The target was the lysozyme inhibitor LprI-like N-terminal domain-containing protein from the Pseudomonas syringae group.

Target sequence: MKTFLLTLALMTTAVTGVHAAQNPDASPCDGVEDDKQTLECSAYSRTTAEQLLKENFDNLLKRVQSQFVANKTQFNDFTSKLKTAQQAWEKLRDADCAVEVFPSAAGSKAFTISENDCVARMSDERSEYLESIAQE

Starting minibinder: ERLSRYDVAEVLRAFRRYRNKNGLSEFQHKGYEEYYRDGNTYFEFESRRGDVLYVIRRPDNSYDFEVRRR

Structure prediction before any mutation:
């Protein structure tokens, strides 16, 4: 029988620079069964979607920088347009989510869940769009 | 064992993050196949050329990724 040697790369460095990350509790989305757990999961889902969107926007700016390294004027112009588009999208998101939550009573769990879900969905859709920009 | 809408969203975010980090833009979200194997849940994302990106969800909700080229 051949013995496979597993080379274990031991990553002993604790990355302490992520203290702003979530506490090491289990995902609030594990085993959701009641309204309190749904609320917590919806908030976690929204936060995760917004974090991914920020990552995608930052990565887009890096791609744009790479493509316009020799032309500061084009780089500045394109990033200005991207930032303007992102700000307009944020206003659209807030307005659309205000429409979506309208049937729910203000201050209710249903209102907050609906708002979180709307923001998460729109953020994921925006992330998909930003990934399509400046790929080459 | 039906996935919640939140579970689906998490899988898709994991897929997008891995795709972006590794420059795998050929894999687009148009749909995926889902199945259970050996204690893990597999999500298959197919490219137009028939390559497959696997997003593998472990029981502890951690993720692994594999790419199979034709």
């Amino acid at each position: 029988m051949k013995t496979f040697l597993l080379t274990l790369a031991l990553m002993t460095t604790a990355v302490t620079g992520v203290h702003a990350a979530q506490n090491p509790d289990a995902s609030p989305c594990d085993g959701v069964e009641d309204d309190k757990q749904t609320l917590e999961c919806s908030a976690y889902s929204r936060t995760t979607a917004e974090q991914l969107l920020k990552e995608n926007f930052d990565n887009l700016l890096k791609r744009v920088q790479s493509q316009f390294v020799a032309n500061k004027t084009q780089f500045n112009d394109f990033t200005s347009k991207l930032k303007t588009a992102q700000q307009a999208w944020e206003k659209l998101r807030d307005a659309d989510c205000a429409v979506e939550v309208f049937p729910s009573a203000a201050g209710s769990k249903a209102f907050t869940i609906s708002e979180n879900d709307c923001v998460a969905r729109m953020s994921d859709e925006r992330s998909e769009y930003l990934e399509s920009i400046a790929q080459e | 064992e039906r996935l919640s809408r939140y579970d689906v969203a998490e899988v898709l975010r994991a897929f997008r993050r891995y795709r972006n980090k590794n420059g795998l833009s050929e894999f687009q979200h148009k749909g995926y196949e889902e199945y259970y194997r050996d204690g893990n849940t597999y999500f298959e994302f197919e490219s137009r050329r028939g390559d497959v990106l696997y997003v593998i969800r472990r029981p502890d909700n951690s993720y692994d990724f594999e790419v199979r080229r034709r």

All structures and binding outcomes below were predicted computationally, and none was measured.

## Mutant 1: R19I

R19, in the binder's first helix, formed a salt bridge with target E131. With isoleucine there, predicted affinity was lower, and the start remained the running best. No reliable pose emerged, plausibly because a hydrocarbon side chain cannot pair with a carboxylate.

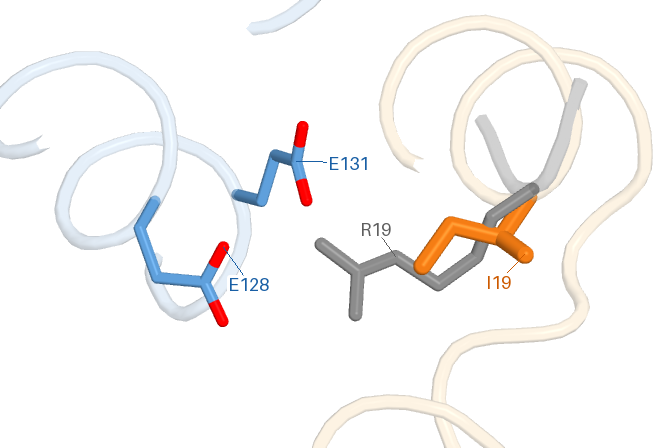
R19I laid onto the earlier pose near target E128 and E131, with the old side chain gray, the new one orange and target residues blue. Each close-up shows one of several predicted models, with close polar atoms joined by dashes; the description keeps to bonds found in a majority of the models.

## Mutant 2: R17E

This mutation reversed the charge of binder R17, a helix residue paired with target E55. It was computed to be unfavorable and was dropped. The binding mode was uncertain, but repulsion between the glutamates was a likely cause.

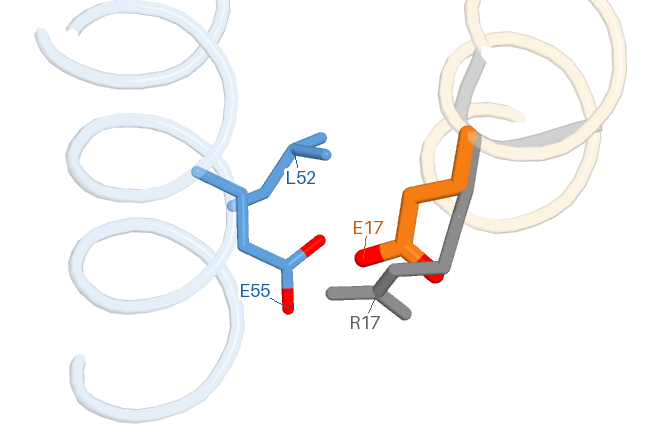
R17E overlaid on the earlier pose, beside target L52 and E55.

## Mutant 3: R19Y

Tyrosine replaced binder R19, the partner of target E131. The change was expected to reduce affinity and was not kept. The mutant could not be placed reliably; presumably a ring and neutral hydroxyl were no substitute for positive charge.

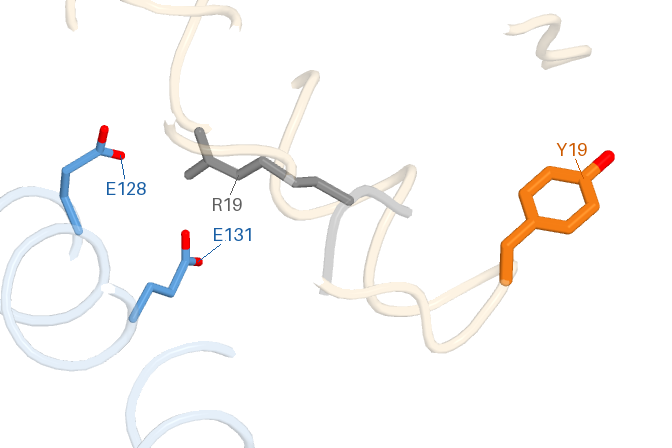
R19Y on the earlier pose, with target E128 and E131.

## Mutant 4: R13L

From the middle of the binder helix, R13 packed against target S45, T48, A49, L52 and D124, hydrogen-bonded to S45 and formed a salt bridge with D124. Leucine was predicted to be very harmful and was rejected. No dependable pose resulted, probably because leucine lacked both arginine's reach and its polar tip.

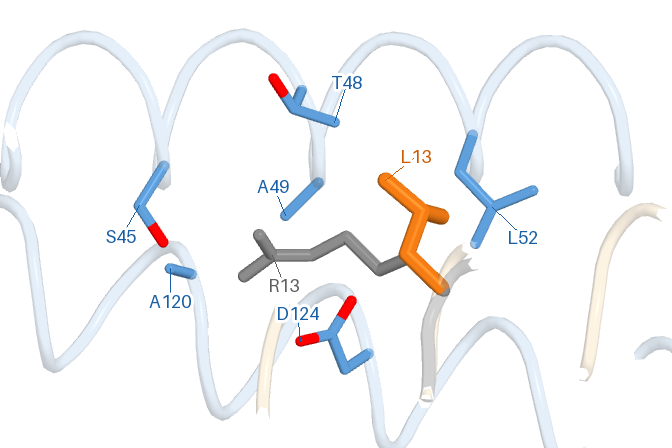
R13L on the earlier pose, among target S45, T48, A49, L52, A120 and D124.

## Mutant 5: R5G

Glycine removed the side chain of binder R5, which paired with target D117 early in the helix. Predicted affinity fell, so arginine stayed. The mutant's placement was unresolved; the lost charge and glycine's tendency to loosen helices could both have contributed.

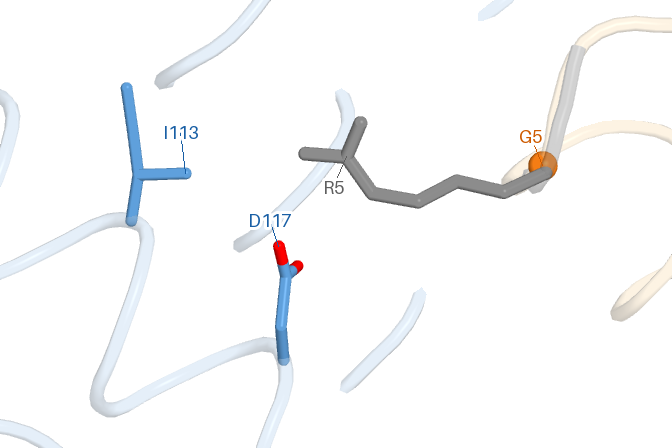
R5G superimposed on the earlier pose, near target I113 and D117.

## Mutant 6: R17P

Proline took the place of binder R17, the helix residue bridging to target E55. This was computed to be strongly unfavorable, leaving the start as the running best. No trustworthy pose was found. Proline lacks the backbone amide hydrogen that a helix relies on, so it probably distorted the binding helix.

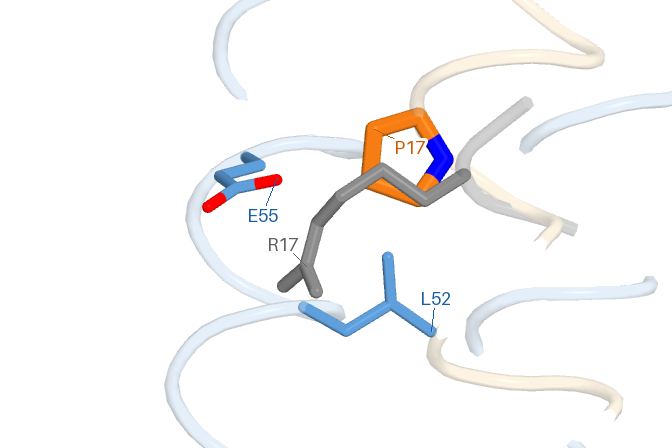
R17P on the earlier pose, next to target L52 and E55.

## Mutant 7: H29P

H29 sat in a binder loop and only grazed target E128. With proline, the modelled interface improved greatly, and this mutant became the running best.

P29 also just brushed E128, but the binder repositioned: its E10 gained packing against target Y44 and a hydrogen bond to target T48, while its D7 approached the like-charged target D30. Proline's own contact did not explain the gain, which may have come from a stiffer loop.

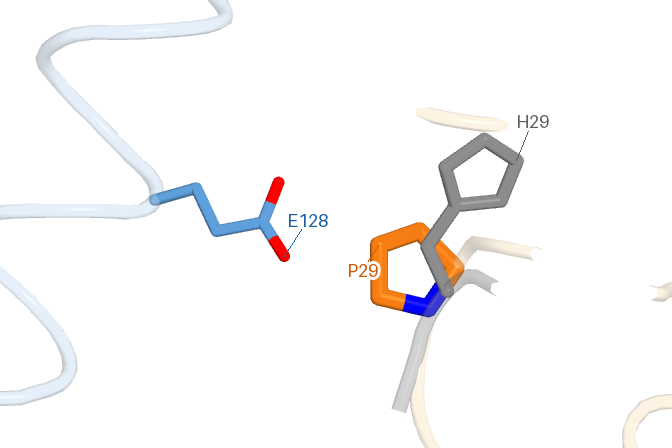
H29P near target E128, with the old binder laid onto the new pose.

## Mutant 8: R17F

In the running best, binder R17 both lay against target E55 and formed a salt bridge with it. Phenylalanine was predicted to be harmless but offered no clear gain, and was not kept.

The ring rested on target T48, Q51, L52 and E55. In the shifted pose, binder N20 hydrogen-bonded to target E55, while binder Y6 left target S45. Broader packing apparently offset the lost salt bridge.

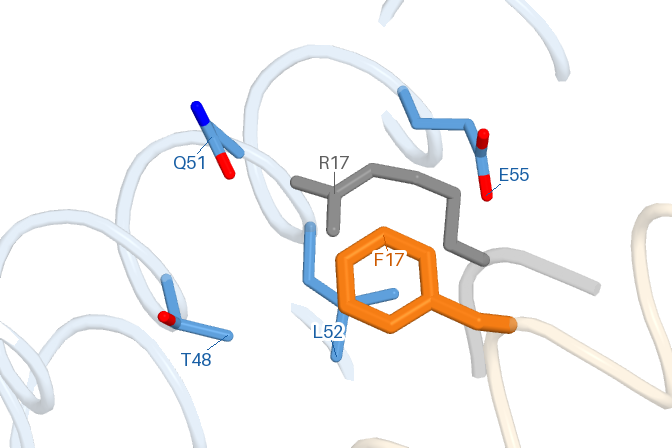
R17F with target T48, Q51, L52 and E55.

## Mutant 9: R17N

Asparagine was substituted for binder R17, the neighbor and charge partner of target E55. Predicted affinity was far lower, and the mutation was discarded. No credible pose was obtained. The short, neutral amide likely supplied neither arginine's salt bridge nor phenylalanine's packing, and asparagine also suits helices poorly.

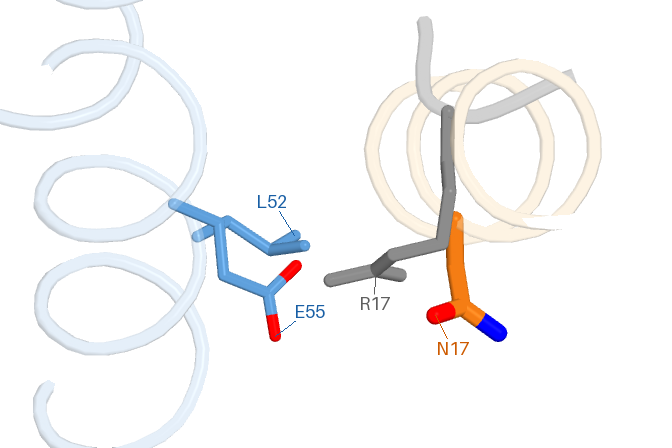
R17N beside target L52 and E55.

## Mutant 10: D7Q

D7, in the binder helix, lay close to the similarly negative target D30. Glutamine was expected to enhance affinity, and it joined H29P in the running best.

Q7 hydrogen-bonded to D30, suggesting that a repulsion had become an attraction. As the pose adjusted, binder E10 left target Y44 and T48 to hydrogen-bond with target S27 and pack against target C29, although its own charge now sat near D30.

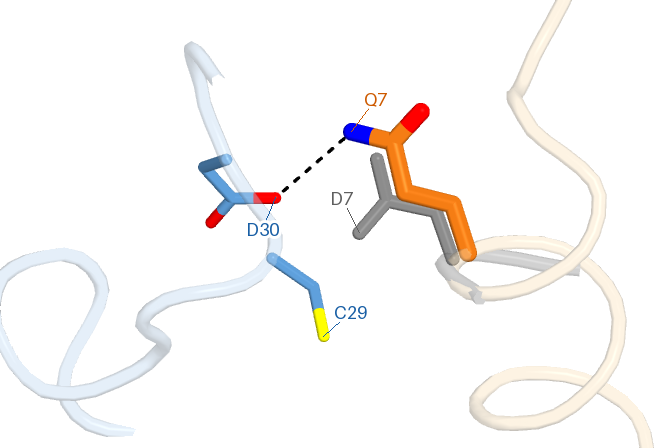
D7Q with target C29 and D30.

## Mutant 11: R19Q

Binder R19 now formed salt bridges with target E128 and E131. The modelled interface deteriorated with glutamine, so the running best stood.

Q19 held no stable target contact, and binder P29 lost its packing against target E128, though binder R16 gained some against E131. A polar but uncharged side chain seemed insufficient for this acidic patch.

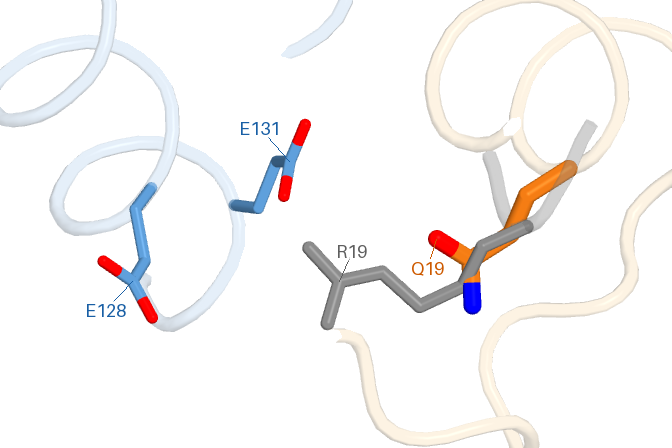
R19Q near target E128 and E131.

## Mutant 12: R16H

R16, on the binder helix, leaned on target L52 and paired with target E128. Histidine left predicted affinity about the same and was not carried forward.

H16 packed against target L52, E128 and E131 and hydrogen-bonded to E131. The binder moved, and its R19 lost the salt bridge to E128, so gains and losses may have cancelled.

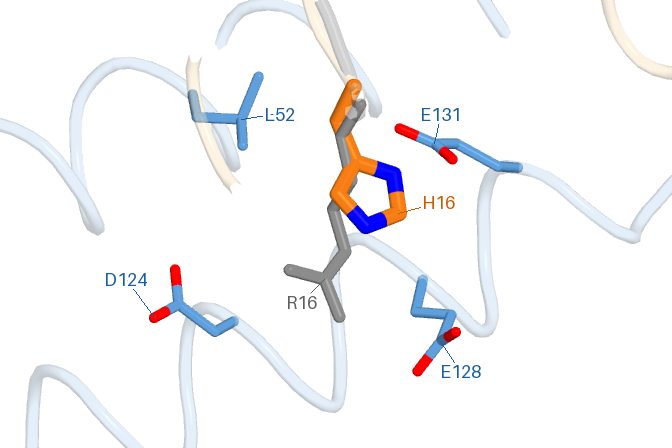
R16H among target L52, D124, E128 and E131.

## Mutant 13: V67Y

V67, on the binder's fourth strand, made only glancing contact with target A14, V15 and T16. Tyrosine was computed to be neutral, and valine was retained. Y67 found no lasting partner on the target, suggesting that this position contributed little to the interface.

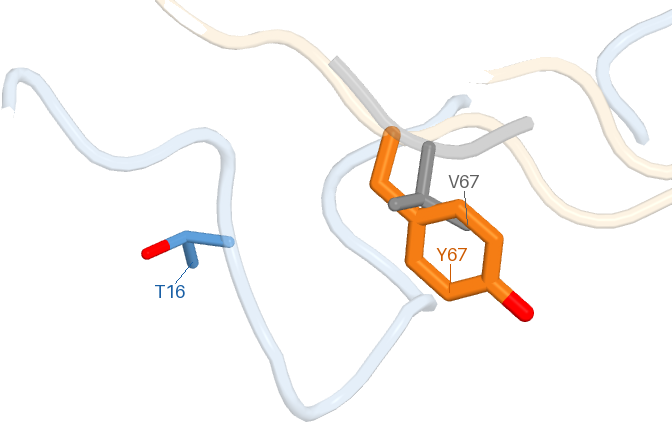
V67Y with target T16.

## Mutant 14: Y6L

Binder Y6, early in the helix, nestled against target C29, C41, S42, S45 and D117 and hydrogen-bonded to D117. Leucine was expected to reduce affinity sharply and was rejected.

L6 reached only target C41. In the altered pose, binder Q7 gained a hydrogen bond to the backbone of target C29, but binder R19 lost target E128. This site probably needed tyrosine's broad ring, its hydroxyl, or both.

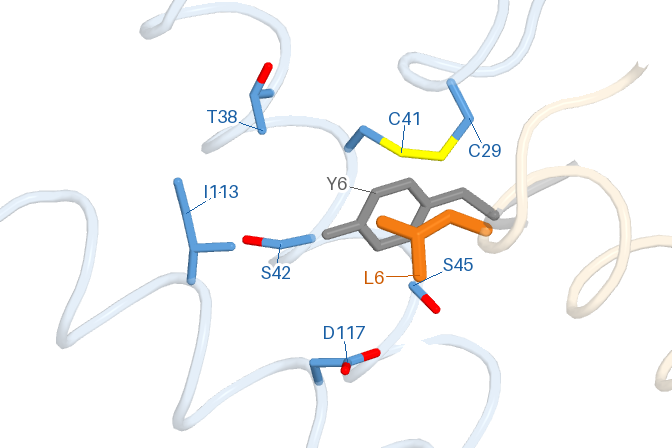
Y6L amid target C29, T38, C41, S42, S45, I113 and D117.

## Mutant 15: Q28K

Q28, in the binder loop beside P29, lightly touched target E128. Lysine was predicted to be helpful and was added to the running best.

K28 still made little contact with E128. The pose changed, bringing binder R19 against target E131 and binder S25 against target Q135, while binder N20 lost its hold on E131. Longer-range attraction to the acidic patch was a possible cause, since lysine's direct contacts offered no explanation.

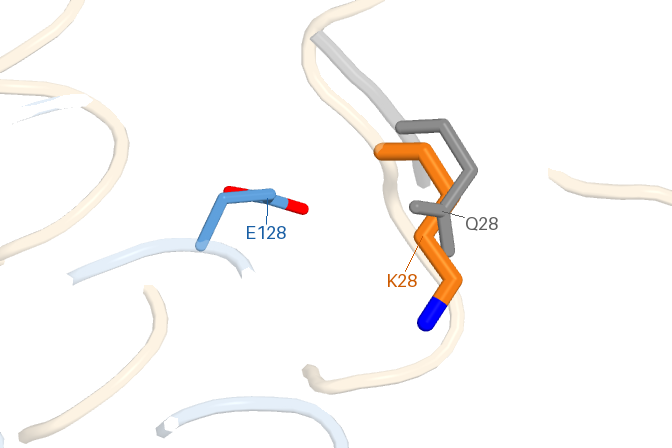
Q28K near target E128.

## Mutant 16: R19M

Methionine replaced binder R19, which bridged to target E128 and E131 and also packed against the latter. The modelled interface deteriorated severely, and the mutation was dropped.

M19 scarcely reached E131, which binder R16 now engaged through packing and a salt bridge. Together with isoleucine, tyrosine and glutamine, this long, neutral residue pointed to a need for positive charge here.

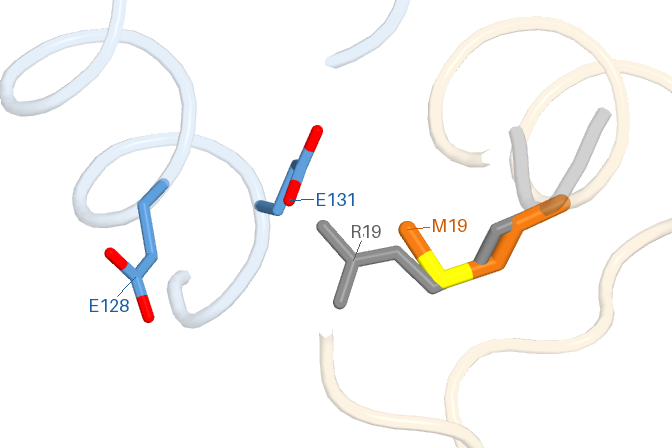
R19M beside target E128 and E131.

## Mutant 17: R16K

Binder R16 contacted target L52 and formed a salt bridge with target E128. With lysine, predicted affinity was essentially unchanged, and the running best stood.

K16 stayed against L52 and hydrogen-bonded to the backbone of target D124, while binder R13 and S25 lost some packing. As with histidine, a new hydrogen bond alongside the L52 contact may have compensated for the missing salt bridge.

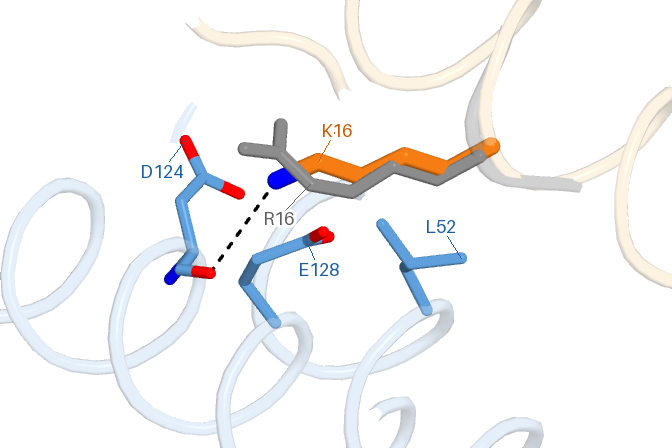
R16K with target L52, D124 and E128.

## Overall best and target preferences

The best variant was mutant 15, carrying D7Q, Q28K and H29P. Its predicted affinity was far higher than that of the start, and its interface was modelled with confidence.

Final sequence: ERLSRYQVAEVLRAFRRYRNKNGLSEFKPKGYEEYYRDGNTYFEFESRRGDVLYVIRRPDNSYDFEVRRR

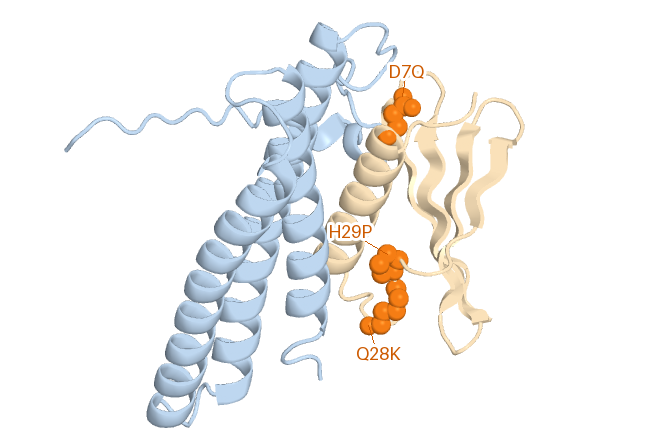
The final complex, with the target pale blue, the binder pale orange and the side chains changed by D7Q, Q28K and H29P as orange spheres.

The predictions favored a binder helix presenting positive charge to the target's acidic residues: R5 to target D117, R13 to target D124, and R19 to target E128 and E131. They also favored tyrosine at binder position 6, packed around target C41 and hydrogen-bonded to D117, and neutral glutamine at position 7, facing target D30. In the binder loop, K28 and P29 were preferred, probably for indirect reasons.

Other binder positions allowed more choice. Position 16 accepted arginine, histidine or lysine, each touching target L52. Position 17 accepted arginine or phenylalanine, and peripheral position 67 accepted valine or tyrosine.

The predictions argued against uncharged residues at binder position 19, leucine at 6 or 13, glycine at 5, proline or asparagine at 17, and acidic side chains at 7 or 17, where they would face the target's own carboxylates.